The target was the bacterial glycine cleavage system H protein, a small carrier that shuttles reaction intermediates on a lipoyl group.

Target sequence: MSDIPSDLHYTAEHEWIRRSGDDTVRVGITDYAQSALGDVVFVQLPVIGTAVTAGETFGEVESTKSVSDLYAPISGKVSEVNSDLDGTPQLVNSDPYGAGWLLDIQVDSSDVAALESALTTLLDAEAYRGTLTE

The site lay across several strands and adjoining loops, where exposed hydrophobic side chains sat among acidic ones. An 86-residue minibinder faced it with two helices and the loop between them.

Starting binder sequence: PREIVEDALGFIRRLRRSTYPDESRRKRLKAFIQKLYNKLKAAGYNPYKLEELRYELEDLIRRFEEGEEDVFDIIDEFERIVREVQ

Predicted starting complex, target first:
């Protein structure tokens, strides 16, 4: 069974979301996703300041076997990008919930209440686990 | 090493058919080249052939980083090297 931390939110597209501040979330892919992809060779991420829209792609992960799109779990602007992935993309495989993170998204300060509401519409760990069984 | 070669050929087809800017193709190719060598080494590929391969792949990466060659010419040479892996 894949590791699914209980304190995160998830998308059906196998992204995890960790709240890292009042207006900021951190995004990565799940242990399930990295295992299904195989050895990650490249991660295409947007630059800091790029606007992202919930449900739309923001980048790609390429493995030795395939390419998968990355979907924004919330709308906002990219505030940080994991620059370690340029040289060490295998962090996505070895530490998907830690050093293998992808980027941070920051919402407008007027949207903080909307962020909380958006997070509650995402999957919790139990609901995400349910998507993997069938 | 058959699966490793098949993955590399699949990667080459994806890269050729992509609409990525040339800079993105270059970055993806470089990353894959580095991974290929390590996967063959871990799979126990013939050490004499592996050393020969290392030289060829390092030469590709060096020409690649110099940035003067067309990325598709580098892709063509990478495919030739991959097809020689037995």
């Amino acid at each position: 069974m894949s590791d699914i931390p209980s304190d995160l939110h998830y998308t059906a597209e196998h992204e995890w979301i960790r709240r890292s501040g009042d207006d900021t979330v951190r995004v990565g892919i799940t242990d399930y996703a990295q295992s299904a992809l195989g050895d990650v060779v490249f991660v295409q991420l947007p630059v800091i300041g790029t606007a992202v829209t919930a449900g739309e792609t923001f980048g790609e992960v390429e493995s030795t076997k395939s390419v998968s799109d990355l979907y924004a779990p919330i709308s906002g602007k990219v505030s940080e990008v994991n620059s370690d992935l340029d040289g060490t993309p295998q962090l996505v495989n070895s530490d998907p919930y830690g050093a293998g993170w992808l980027l941070d998204i920051q919402v407008d300060s007027s949207d903080v209440a909307a962020l909380e509401s958006a997070l509650t519409t995402l999957l919790d760990a139990e609901a995400y686990r349910g998507t993997l069984t069938e | 090493p058959r699966e490793i070669v098949e993955d590399a050929l699949g990667f080459i087809r994806r890269l050729r058919r992509s609409t990525y800017p040339d800079e993105s193709r270059r970055k993806r190719l470089k990353a894959f080249i580095q991974k290929l060598y390590n996967k063959l080494k871990a799979a126990g590929y013939n050490p004499y052939k592996l050393e020969e391969l290392r030289y060829e792949l390092e030469d590709l990466i060096r020409r690649f980083e110099e940035g003067e060659e067309d990325v598709f010419d580098i892709i063509d040479e990478f495919e030739r090297i991959v097809r020689e892996v037995q």

All structures and binding effects described here were predicted by computation, and none were measured. Each mutant was made from and compared with the working design, the best-ranked sequence at that point.

## Mutant 1: S24M

Binder S24, in helix 2, only grazed target F42 and Q44. The S24M mutant ranked worse and could not be placed reliably on the target. The sparse original contacts did not explain why.

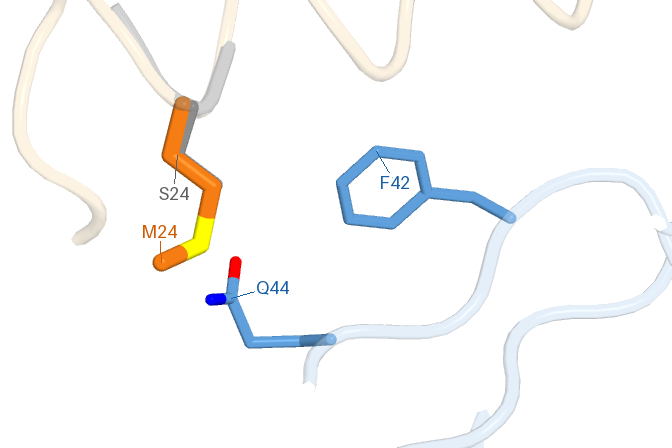
S24M overlaid on the earlier pose near target F42 and Q44, with the old side chain gray, the new one orange and target residues blue. Here and below, any dashes link polar atoms that lie close in one sampled model; the text follows the consensus of the predictions, so the two can differ.

## Mutant 2: R28P

Binder R28, also in helix 2, lay against target F42 and formed salt bridges with E60 and E62. R28P was a predicted loss and left the binding geometry uncertain. Proline removed the charge and may also have distorted the helix.

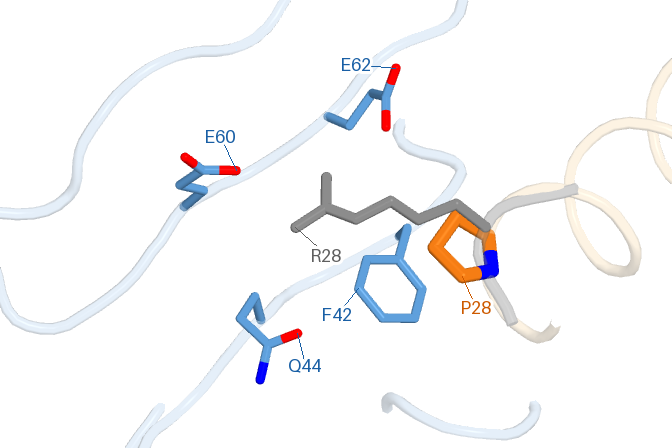
R28P overlaid on the earlier pose near target F42, E60 and E62.

## Mutant 3: R28F

R28F exchanged the same salt-bridging arginine for an aromatic ring. It was inferior by the score, with no dependable model of the complex. Any stacking against target F42 apparently could not replace the charge pairing.

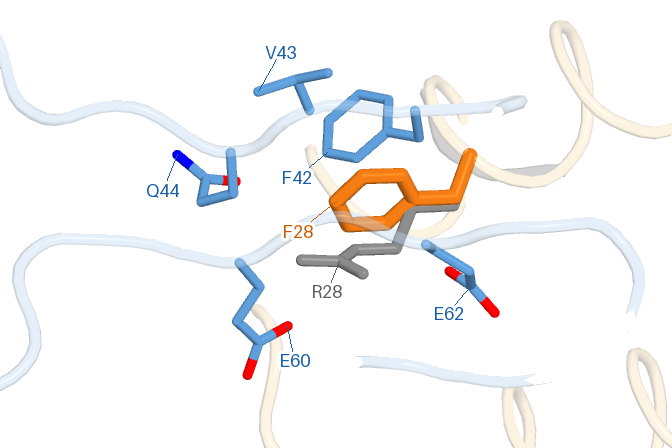
R28F superimposed on the earlier pose beside target F42, E60 and E62.

## Mutant 4: R28A

R28A cut the side chain that reached target F42, E60 and E62 down to a methyl group. The mutant ranked worse, and its placement was unresolved. Because alanine favors helices, this pointed to lost side-chain interactions more than to backbone damage.

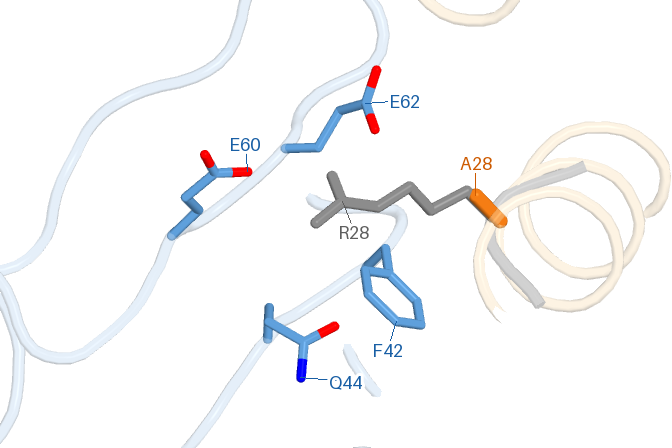
R28A laid onto the earlier pose, with target F42, E60 and E62.

## Mutant 5: K27R

Binder K27 rested on target F42 from helix 2, and K27R preserved its charge. The edit was expected to reduce affinity, and no trustworthy bound arrangement emerged. Arginine's broader tip may have fitted less well than lysine's.

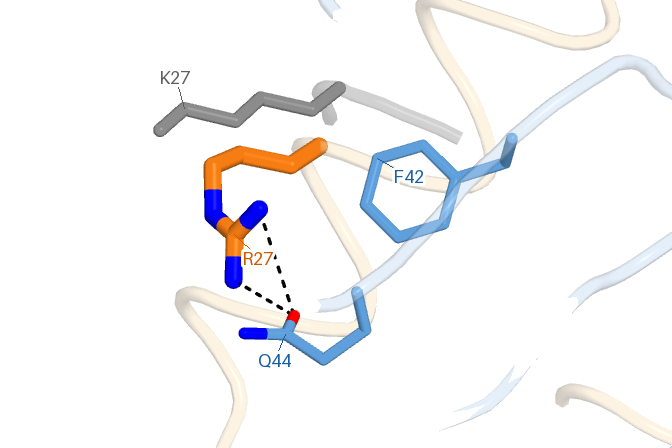
K27R beside target F42 and Q44.

## Mutant 6: D7T

In helix 1, binder D7 touched target T64 and formed a salt bridge with K65. D7T ranked worse, without a reliable binding mode. Either the missing charge or threonine's β-branching, which helices tolerate poorly, could have contributed.

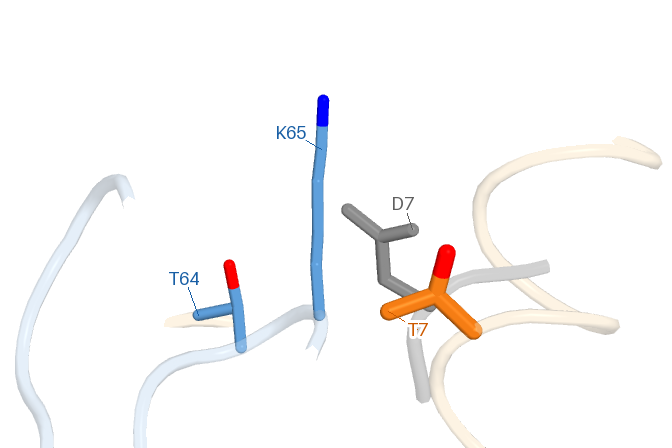
D7T beside target T64 and K65.

## Mutant 7: R28V

R28V put a compact hydrophobic residue where arginine had spanned target F42, E60 and E62. It was a predicted loss, with the binder's position uncertain. Valine presumably lacked both the reach and the charge needed, and the starting sequence remained the working design.

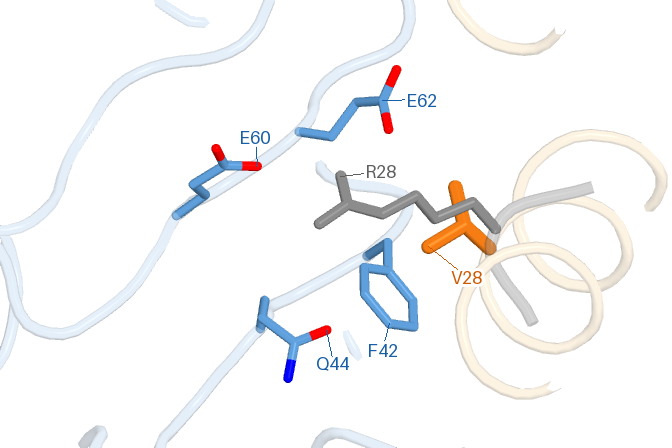
R28V overlaid on the earlier pose near target F42, E60 and E62.

## Mutant 8: K35Y

Binder K35, in helix 2, lay against target D39 and V41. K35Y ranked far better and was carried into the working design.

The tyrosine hydrogen-bonded to target D39 and packed against D39, V41 and T64. Elsewhere, binder A31 gained contact with target F42, while binder E3 lost its salt bridge to target K65. Tyrosine probably suited this mixed patch because its ring covered nonpolar surface while its hydroxyl offered the aspartate a partner.

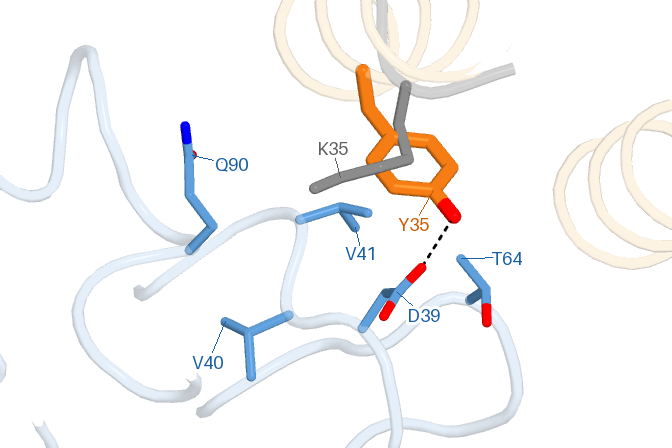
K35Y among target D39, V41 and T64.

## Mutant 9: R28M

R28M placed a long, flexible, neutral side chain at the position contacting target F42, E60 and E62. The predicted loss was large, and the complex could not be modelled with confidence. Length without positive charge seemed insufficient.

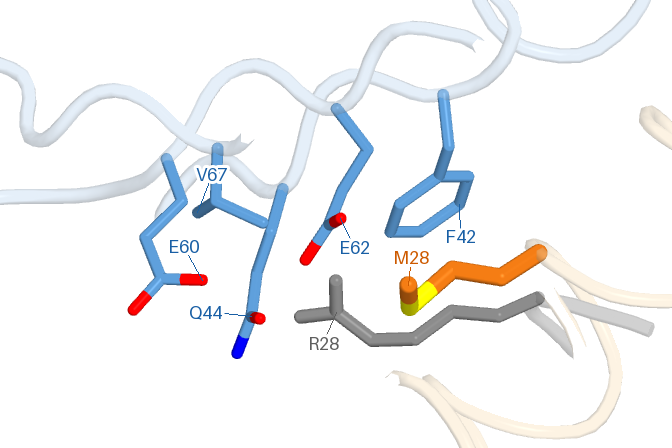
R28M near target F42, E60 and E62.

## Mutant 10: G10A

Binder G10, in helix 1, had no consistent contact with the target. G10A left the ranking essentially unchanged and was not kept. Alanine likewise made no lasting contact. Binder R14 gained a hydrogen bond to the target T64 backbone and binder Y20 packed against target E60, while binder D7 lost its salt bridge. These shifts were apparently minor or offsetting.

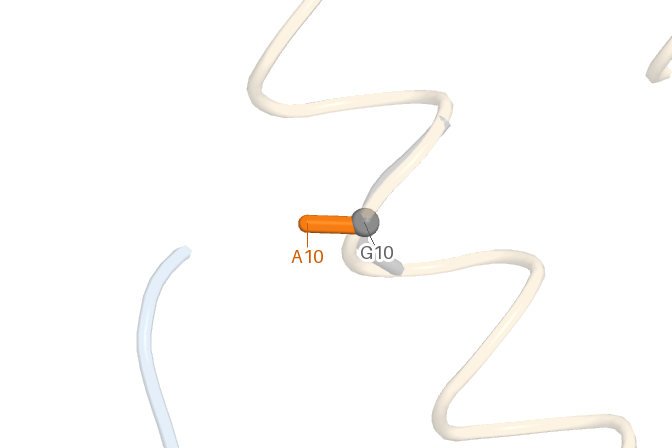
G10A, with no target residue close enough to be drawn.

## Mutant 11: R14Q

From helix 1, binder R14 formed a salt bridge with target E62, hydrogen-bonded to the backbone of S63 and K65, and touched S66. R14Q was far inferior by the score. Glutamine merely brushed E62, and binder D7 lost its bridge to target K65. A shorter, neutral amide probably could not sustain arginine's network.

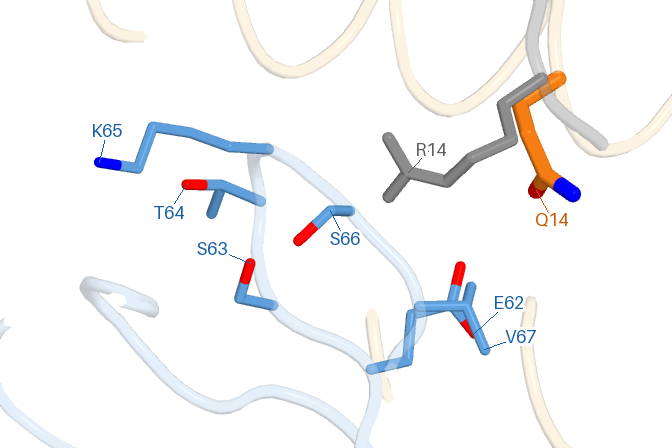
R14Q beside target residues E62 through V67.

## Mutant 12: Y20H

Binder Y20, in the connecting loop, hydrogen-bonded to target E60. Y20H was expected to reduce affinity. Histidine kept a hydrogen bond to E60, so the contacts alone did not account for the result.

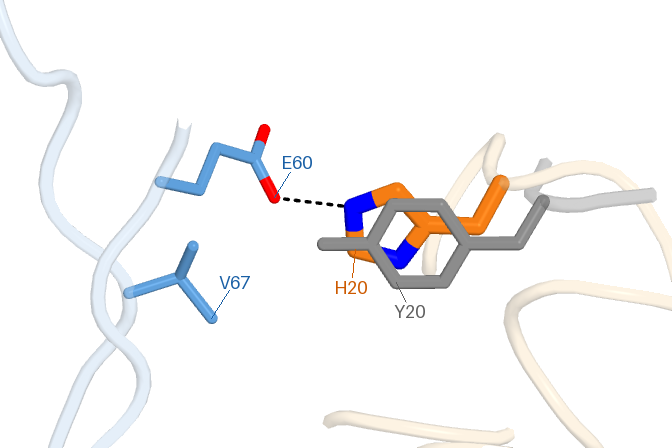
Y20H near target E60 and V67.

## Mutant 13: R14W

R14W introduced a bulky ring where arginine had engaged target E62 and the adjacent backbone. It ranked far worse. Tryptophan lay against target E62 and V67 but made none of the polar bonds, and binder D7 and F11 lost their target contacts. Its bulk may have displaced helix 1.

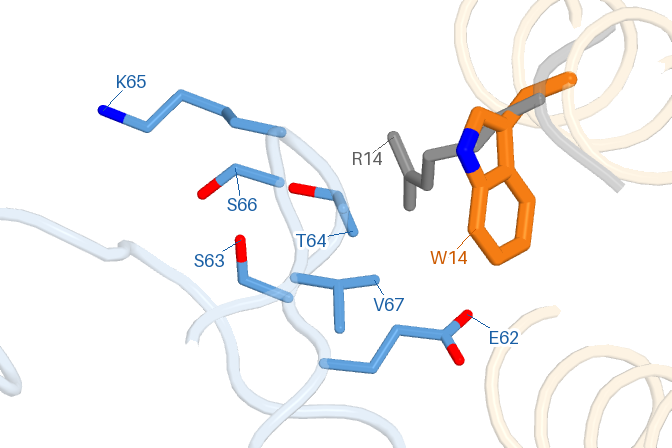
R14W alongside target residues E62 through V67.

## Mutant 14: R28Y

R28Y offered a ring and a hydroxyl to the arginine's partners, target F42, E60 and E62. A large predicted loss followed, with no well-defined bound position. As with every other replacement here, the absence of positive charge beside two glutamates was a likely cause.

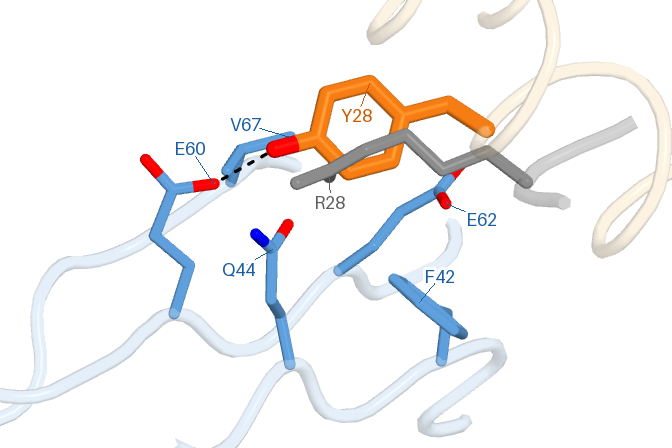
R28Y beside target F42, E60 and E62.

## Mutant 15: F11L

Binder F11, in helix 1, leaned on target E62. F11L was superior by the score and joined K35Y in the working design.

Leucine packed against target V41 and T64 instead, while binder R14 gained contact with target V67 and binder F32 with target E62. The smaller side chain probably found a better hydrophobic match and let its neighbors settle. The predicted gain came even though binder D7 lost its salt bridge and sat near the like-charged target D39.

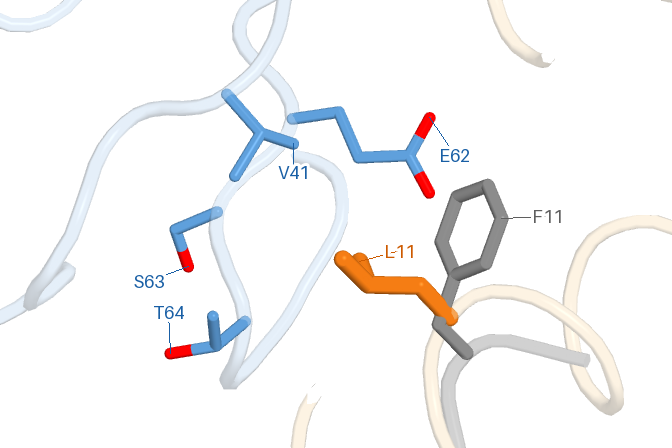
F11L among target V41, E62, S63 and T64.

## Mutant 16: Y35V

Binder Y35 hydrogen-bonded to target D39 and covered D39, V41 and T64. Y35V ranked worse. Valine retained only the V41 contact, although binder K39 gained packing against target D39. Hydrophobicity alone apparently could not match tyrosine's reach and hydroxyl.

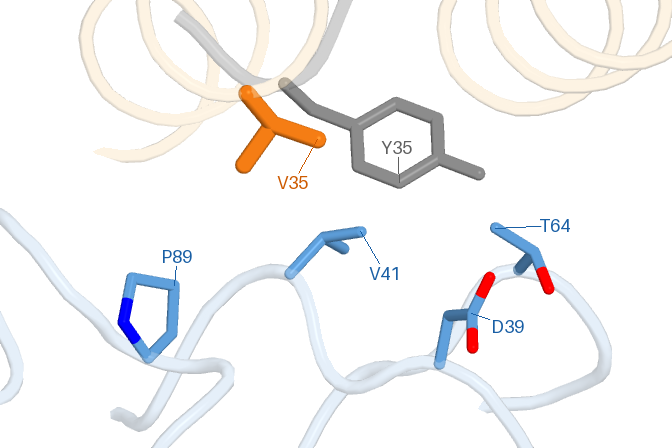
Y35V near target D39, V41 and T64.

## Mutant 17: R14S

Binder R14 now touched target E62, S66 and V67, with a salt bridge to E62 and a hydrogen bond to the S63 backbone. R14S was a predicted loss. Serine made only a hydrogen bond to E62, and binder Y20 lost its bond to target E60. Like glutamine and tryptophan, it seemed unable to replace arginine's combined charge pairing and backbone bonding.

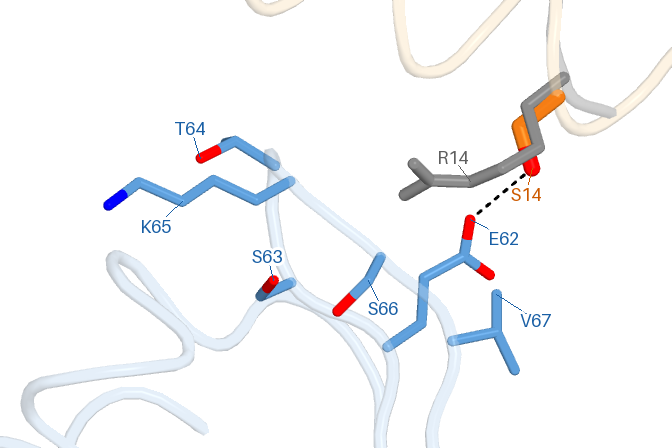
R14S next to target residues E62 through V67.

## The final design

The best design overall carried F11L+K35Y. It ranked far better than the start, and its interface was predicted with confidence.

Final binder sequence: PREIVEDALGLIRRLRRSTYPDESRRKRLKAFIQYLYNKLKAAGYNPYKLEELRYELEDLIRRFEEGEEDVFDIIDEFERIVREVQ

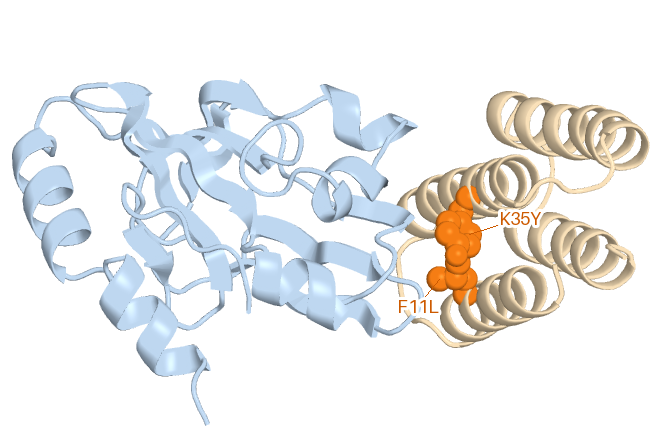
The final complex, with the target pale blue, the binder pale orange and the F11L+K35Y side chains as orange spheres.

The predictions favored arginine at binder positions 14 and 28, the first engaging target E62 and the nearby backbone, the second pairing with E60 and E62 while resting on F42. Around target V41 and T64, they preferred leucine to phenylalanine at binder position 11, and tyrosine, which also bonded to target D39, to lysine or valine at position 35. Binder Y20 and K27 outranked the single alternative tried for each, while binder A31, F32 and K39 supplied contacts whose importance went untested.

The edits to avoid, by these predictions, were chiefly neutral replacements for either arginine, whether small, flexible or aromatic. Methionine at binder position 24 and threonine at position 7 were also disfavored. The preferred binder met the target's glutamates with long, positively charged side chains and covered the neighboring hydrophobic patch with well-fitting nonpolar groups.